# Design review: a helical minibinder against a DUF1971 domain-containing protein

The starting design is an 85-residue helical minibinder, and its target is a DUF1971 domain-containing protein from Acidimicrobiales. Every structure and binding effect described here is computed, not measured.

Target sequence: MDDGTRHGDLPDGLERARTTDEFTASTVPAGLLRTHRIATGVWGRLRVRAGRLRFVWEGDDAPPPVDLGPGDSLVVPPDRPHRVEPDTDVRFVIEFHRPPDPT

Starting binder sequence: QEEAEEEERRFIRRLYRRLYRGLRRRYRRNKAKFKTLEDFRKAYEEVVDEEMRKNPDKRNEILFYAYVEELFEKVVEQILKEDAQ

Modelled complex:
């Protein structure tokens, strides 16, 4: 399924709690385009299905931006400031991962 | 631009109230089930699913903001603050 470049790794033992429906450039929420962070304890994985998207880390000592194309994905740790700059033809999803429910 | 940001803030405030009310109801019904933060998160996610079903045209926005704007932490803090009265 994902033959592209995978940026970063999820810790072992997480489960995928939810995955968004597909975003396009015209449907992406404004909050994704501005600095934001994923809540504590939750890890994100952004997956580009088509087109291109620039992922921008923000804050002190932020890594360089990452250009993502079809099939590429990027792991977003909790509490890390970031934003996205999608191209007009992008289609992408976000997975949210967290520890499994206790029994 | 300014109008879009205000609409977004209004959306987030409304979402907060709905998630708070839903989680608070579950907590008050069975406080003994809520021992860890993960217990709260499980119930919170059920409330998020309910909101997505009620507002299918906003499912992506609801899901995104529920995991990004620290709504979970704020909702739990408010519930526990009220309980400590």

The binder's third helix makes most of the contacts. Its Phe64 lies against the target's Pro29, Gly31, Leu32, His36 and Ile94, while Leu63 and Tyr67 rest on the strand carrying target Arg18. From the second helix, Glu45 and Asp49 form salt bridges with target Arg98 and Arg18, respectively. From the first, Glu8 reaches target Gly31 and Arg34.

Each round makes replacements in the best binder so far, called the parent, and is judged against it.

## 1. Positions 65 and 67

With tyrosine 65 to methionine and tyrosine 67 to phenylalanine, the design is predicted to bind much worse. In the third helix, Tyr65 packs against target Pro29 and Gly31 and hydrogen-bonds to the Gly31 backbone. Methionine has neither ring nor hydroxyl and makes no lasting contact. Phe67 keeps target Arg18, Phe96 and a backbone hydrogen bond to Ala39, but loses Val42. Binder Phe64 also leaves Pro29, so the loss probably centres on that patch. The parent stays.

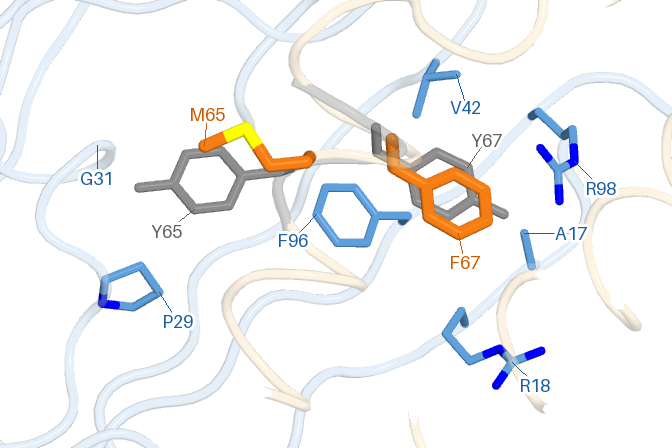
Tyrosine 65 to methionine and tyrosine 67 to phenylalanine, with old side chains gray, new ones orange, and target residues including Pro29, Gly31 and Phe96 blue. Dashes in these pictures mark polar contacts in a single prediction; a bond that most other predictions lack is treated as absent in the text.

## 2. Positions 59 and 64

Replacing arginine 59 with tyrosine and phenylalanine 64 with valine makes predicted binding far weaker. The variant cannot be placed reliably, so only the parent's contacts offer clues. Neutral tyrosine cannot reproduce the salt bridge from Arg59 to target Asp21, and valine is probably too small for the hydrophobic site Phe64 fills around target Leu32. Neither is kept.

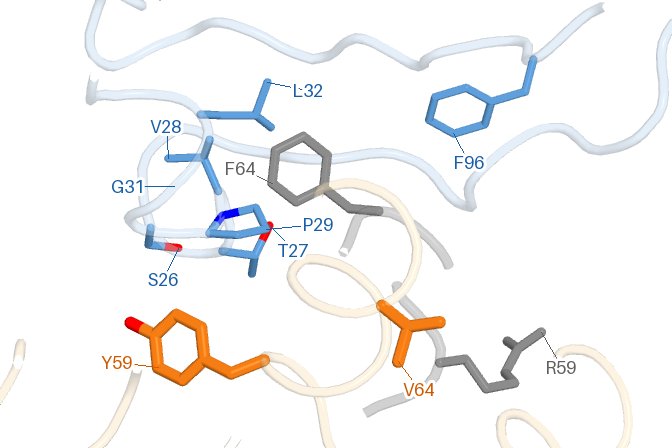
Arginine 59 to tyrosine and phenylalanine 64 to valine, overlaid on the parent's pose near target Pro29, Leu32 and Phe96.

## 3. Positions 63 and 68

Leucine 63 to alanine together with valine 68 to leucine is expected to hurt badly. Leu63 packs against target Arg18 and Thr20, whereas alanine only grazes Arg18 and Phe96. In the loop after the third helix, Val68 touches target His36, Ile38 and Phe96, and the longer leucine keeps only His36. New contacts elsewhere, including a salt bridge from binder Lys42 to target Asp101, apparently fail to offset the lost packing. The parent stands.

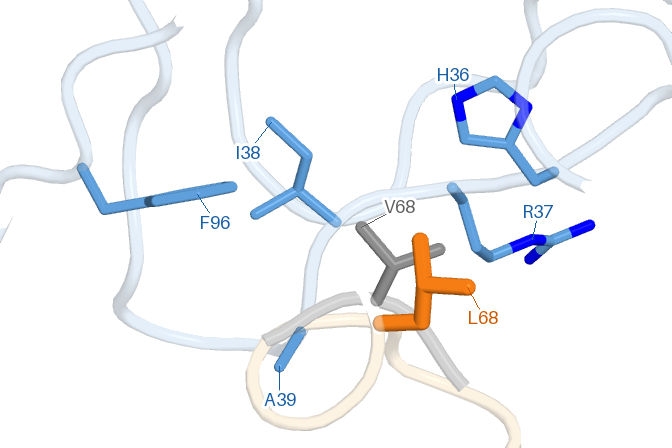
Valine 68 to leucine beside target His36, Ile38 and Phe96.

## 4. Positions 60 and 65

The variant carrying asparagine 60 to tyrosine and tyrosine 65 to phenylalanine is predicted to bind far worse, and its placement is uncertain. Asn60, in the third helix, hydrogen-bonds to the backbone of target Asp21 and packs against Asp21 and Phe23. A large ring may not fit where that small amide does, and Phe65 lacks the hydroxyl that bonds to target Gly31. Both are dropped.

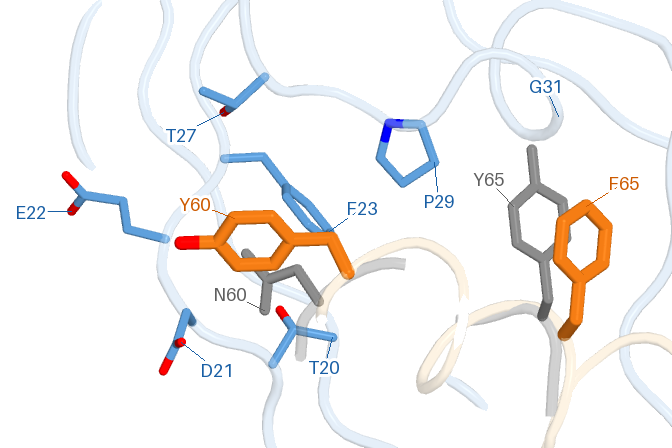
Asparagine 60 to tyrosine and tyrosine 65 to phenylalanine among target Asp21, Phe23, Pro29 and Gly31.

## 5. Positions 8 and 67

Predicted binding is weaker with glutamate 8 to serine and tyrosine 67 to phenylalanine. Glu8 makes a salt bridge with target Arg34 and a hydrogen bond to the Gly31 backbone, while short, uncharged serine merely brushes Ala30 and Arg34. Phe67 retains its packing on target Arg18, Val42 and Phe96 but loses the backbone hydrogen bond to Ala39. Either loss could be responsible, and the parent remains.

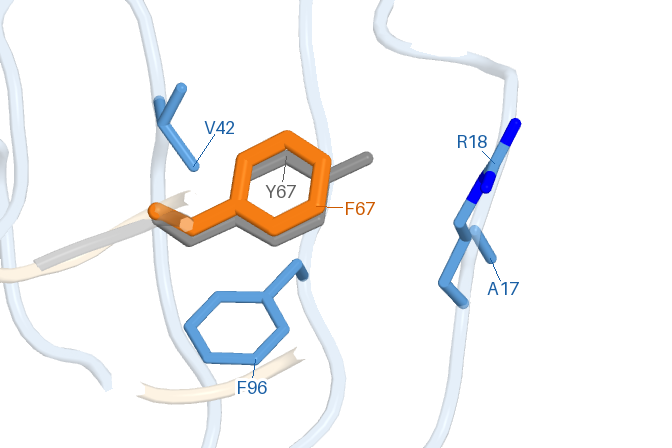
Tyrosine 67 to phenylalanine against target Arg18, Val42 and Phe96.

## 6. Positions 37 and 60

Changing leucine 37 to lysine and asparagine 60 to phenylalanine is expected to hurt severely. No dependable complex emerges. Leu37, in the second helix, has no consistent target contact, so any effect there may act through the binder's own fold. Phe60 cannot make the amide's hydrogen bond to target Asp21, and as in round 4, a ring may crowd that loop. Neither goes forward.

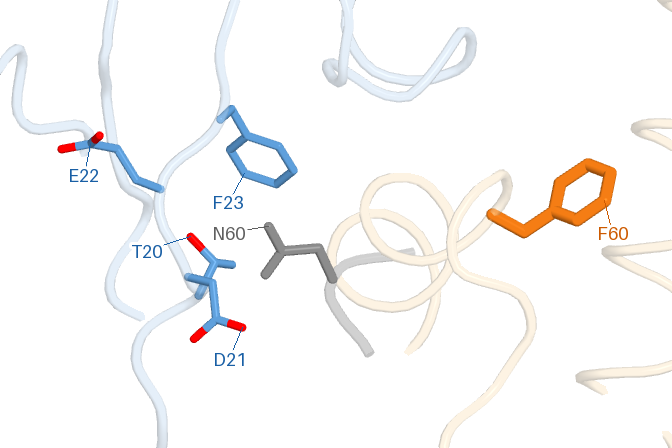
Asparagine 60 to phenylalanine, overlaid on the parent's pose beside target Asp21, Glu22 and Phe23.

## 7. Positions 59 and 65

Arginine 59 to glutamate, paired with tyrosine 65 to lysine, gives much weaker predicted binding. The binding mode is unresolved, but chemistry suggests two problems. Glutamate would face target Asp21 with a like charge in place of a salt bridge, and flexible lysine offers no flat surface for target Pro29 and Gly31. The parent is retained.

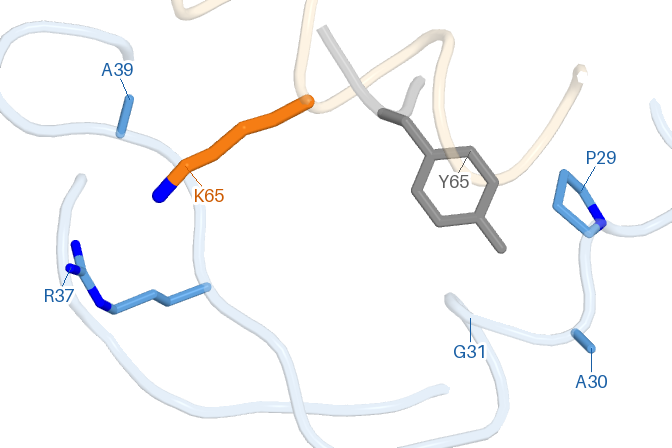
Tyrosine 65 to lysine near target Pro29, Ala30 and Gly31.

## 8. Positions 64 and 65

After phenylalanine 64 to tyrosine and tyrosine 65 to valine, the design is predicted to bind worse. Tyr64 keeps target Pro29, Gly31 and Leu32 but loses His36 and Ile94, perhaps because its hydroxyl suits the hydrophobic site poorly. Val65 gives up the tyrosine's packing and hydrogen bond. Binder Glu8 and Arg59 gain hydrogen bonds to the target backbone, but Glu8 loses its salt bridge with Arg34. The pair is discarded.

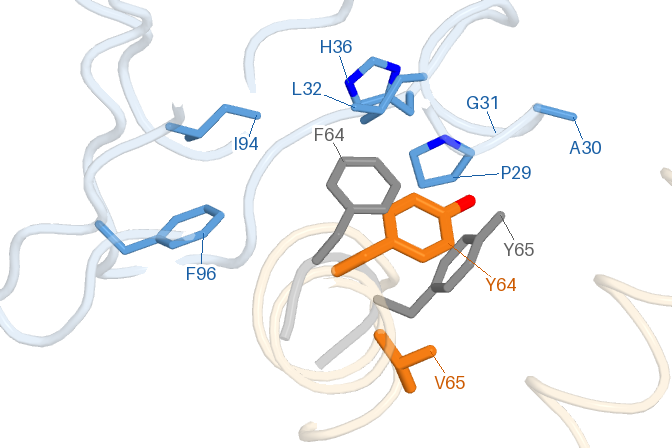
Phenylalanine 64 to tyrosine and tyrosine 65 to valine around target Pro29, Gly31, Leu32 and His36.

## 9. Positions 68 and 70

With valine 68 to alanine and glutamate 70 to lysine, the design is predicted to bind better. Both sit in the loop after the third helix. Glu70 lies near the like charge of target Asp79, whereas lysine forms a salt bridge with it and a hydrogen bond to target Thr40. Ala68 gives up valine's packing on target His36, Ile38 and Phe96 and only skims Arg37. Turning repulsion into attraction is the likelier source of the gain, though neither replacement is tested alone. This variant becomes the parent.

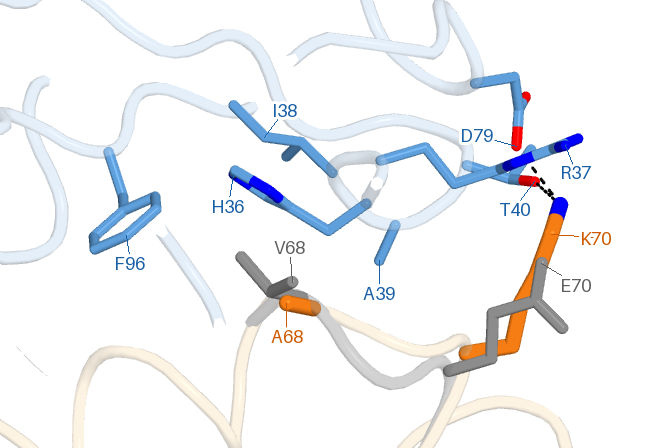
Valine 68 to alanine and glutamate 70 to lysine near target His36, Ile38, Thr40 and Asp79.

## 10. Positions 8 and 61

Predicted binding is far weaker with glutamate 8 to alanine and glutamate 61 to proline, and the model settles on no clear arrangement. Alanine cannot make Glu8's polar contacts with target Gly31 and Arg34. Glu61 packs against target Pro29 from the third helix, which a proline, lacking a backbone NH, may distort. The round 9 parent stays.

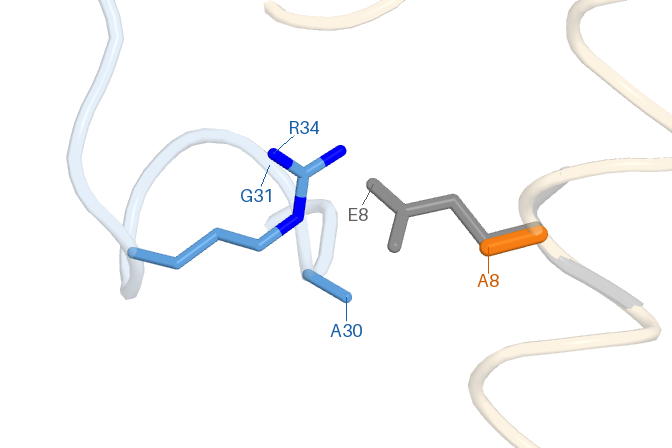
Glutamate 8 to alanine, overlaid on the parent's pose near target Ala30, Gly31 and Arg34.

## 11. Positions 63 and 69

Leucine 63 to lysine with glutamate 69 to lysine is expected to hurt greatly. No trustworthy pose results. In the parent, Leu63 packs on target Arg18, Thr20 and Phe96, and the loop residue Glu69 forms a salt bridge with target Arg34. Each lysine would bring positive charge toward an arginine, which plausibly explains the result. Both are set aside.

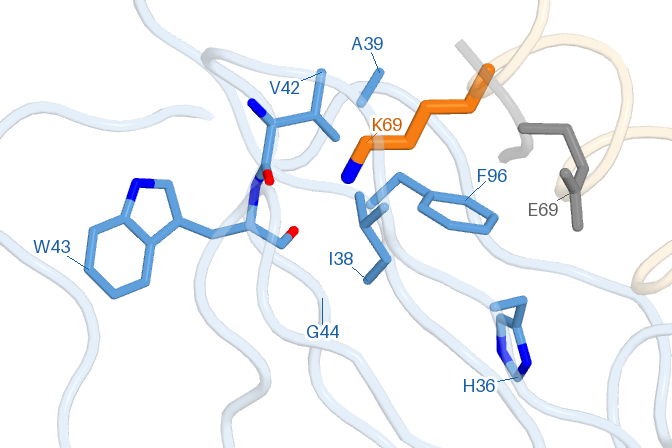
Glutamate 69 to lysine, overlaid on the parent's pose with target His36, Ile38 and Ala39.

## 12. Positions 42 and 63

The combination of lysine 42 to histidine and leucine 63 to asparagine is predicted to bind much worse, with its position on the target left uncertain. Lys42, in the second helix, lies against target Asp101, which a shorter, mostly neutral histidine may complement less well. Polar asparagine, like alanine and lysine earlier, probably cannot replace leucine's hydrophobic packing. The parent is unchanged.

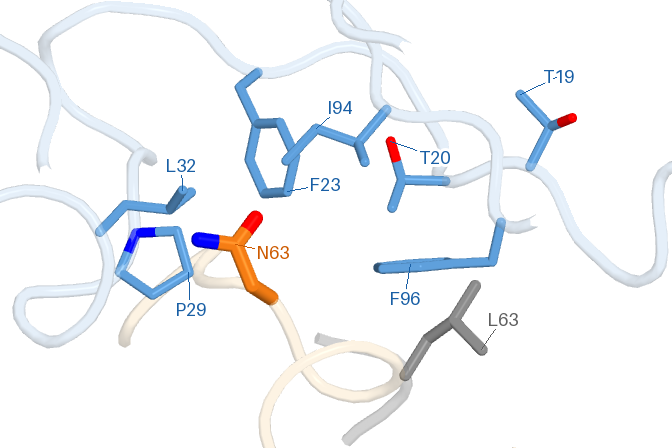
Leucine 63 to asparagine, overlaid on the parent's pose among target Thr20, Phe23, Leu32 and Phe96.

## 13. Positions 38 and 39

Replacing glutamate 38 with tyrosine and aspartate 39 with tryptophan makes predicted binding stronger. In the second helix, Glu38 touches only target Pro102, and Asp39 has no regular contact. Tyr38 spreads across target Pro100, Asp101 and Pro102, while Trp39 packs on Asp101. Aromatic rings tend to pack well against proline, and removing two acids near Asp101 may also help. Binder Glu45 gains packing on target Arg98, while Lys42 leaves Asp101 and Glu8 leaves Ala30. The credit belongs to the pair, and this variant is the new parent.

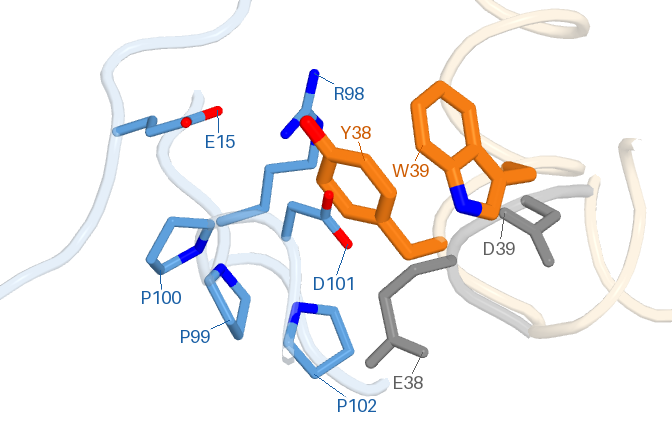
Glutamate 38 to tyrosine and aspartate 39 to tryptophan beside target Pro100, Asp101 and Pro102.

## 14. Positions 38 and 41

Tyrosine 38 to tryptophan plus arginine 41 to tyrosine is predicted to bind far worse. The variant has no credible placement to inspect. Tryptophan may be too bulky for Tyr38's seat on the target prolines, or a rigid ring may fit poorly where the second helix's Arg41 lies against target Arg98. The round 13 parent stands.

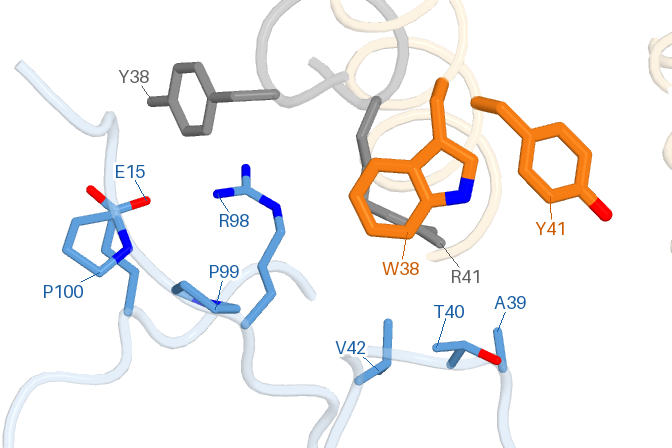
Tyrosine 38 to tryptophan and arginine 41 to tyrosine, overlaid on the parent's pose near target Arg98, Pro99 and Pro100.

## 15. Positions 38 and 65

Tyrosine 38 to methionine and tyrosine 65 to tryptophan are together expected to hurt substantially, and the complex is too uncertain to read. Methionine removes the ring that covers target Pro100 through Pro102. Tryptophan keeps an aromatic face at 65, but its different shape probably cannot reproduce the hydrogen bond to target Gly31. Neither is adopted.

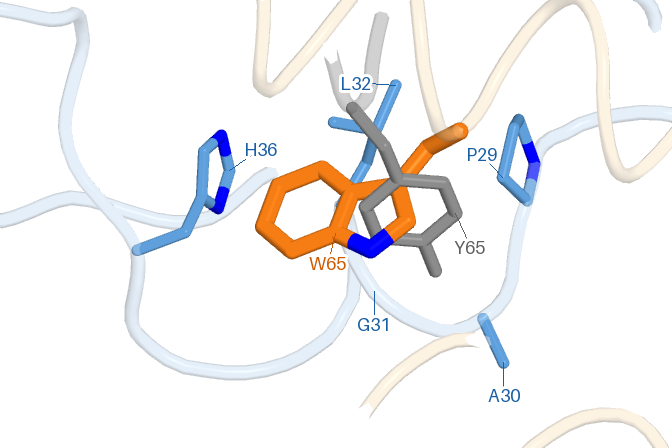
Tyrosine 65 to tryptophan beside target Pro29, Gly31 and Leu32.

## 16. Positions 46 and 65

With glutamine replacing glutamate 46 and phenylalanine replacing tyrosine 65, predicted binding is much weaker. Glu46, in the second helix, has only a faint contact with target Arg18, and glutamine has no persistent one. Phe65 stays on target Pro29 but loses both the packing and the hydrogen bond at Gly31, and new contacts from binder Glu8 to target Ala30 do not compensate. The missing hydroxyl is the likelier cause, although losing a negative charge near Arg18 may contribute. The parent stays.

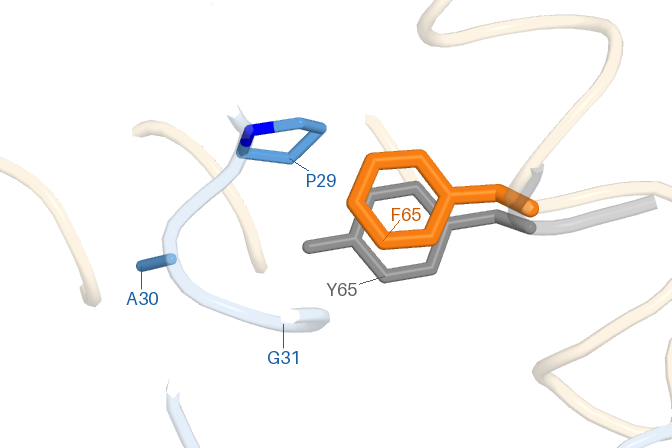
Tyrosine 65 to phenylalanine next to target Pro29, Ala30 and Gly31.

## The best design and what the target favors

The best design is the round 13 variant, which carries Tyr38, Trp39, Ala68 and Lys70. It has a confidently modelled interface and is predicted to bind far better than the start.

Final binder sequence: QEEAEEEERRFIRRLYRRLYRGLRRRYRRNKAKFKTLYWFRKAYEEVVDEEMRKNPDKRNEILFYAYAEKLFEKVVEQILKEDAQ

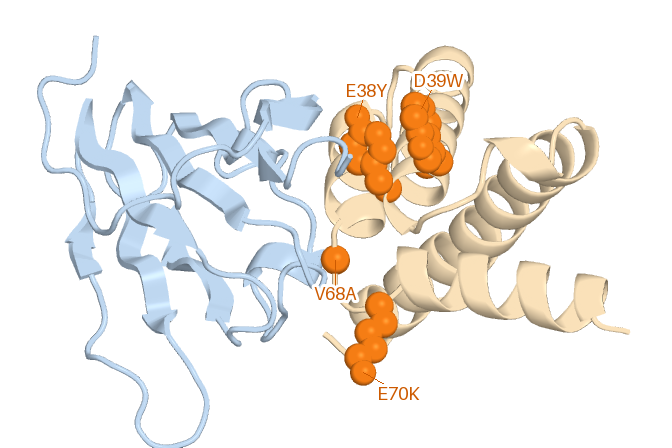
The final complex, with the target pale blue, the binder pale orange, and side chains that differ from the start shown as orange spheres.

Because replacements always come in pairs, preferences at single positions are inferences. The predictions favor keeping the third helix intact: hydrophobic Leu63 against target Arg18, Thr20 and Phe96, Phe64 in the site around Leu32, and Tyr67 against Val42 and Phe96. Position 65 appears to need tyrosine's ring and hydroxyl for target Pro29 and Gly31, since every variant that changes it is predicted to bind worse.

Around this core, the predictions favor complementary charge. Acids at binder positions 8, 45 and 49 meet target Arg34, Arg98 and Arg18, respectively, while Arg59 and the small amide of Asn60 engage the target's Asp21 loop. Lys70 with Ala68 is also favored, although the lysine's salt bridge to target Asp79 is not among the final model's steady contacts. At the target's proline-rich tail, the preferred pair is Tyr38 and Trp39.

On these predictions, the things to avoid are rings at binder position 60, proline at 61, small or polar side chains at 63, anything that disturbs the fit of Phe64 and Tyr65, and like charges facing each other across the interface.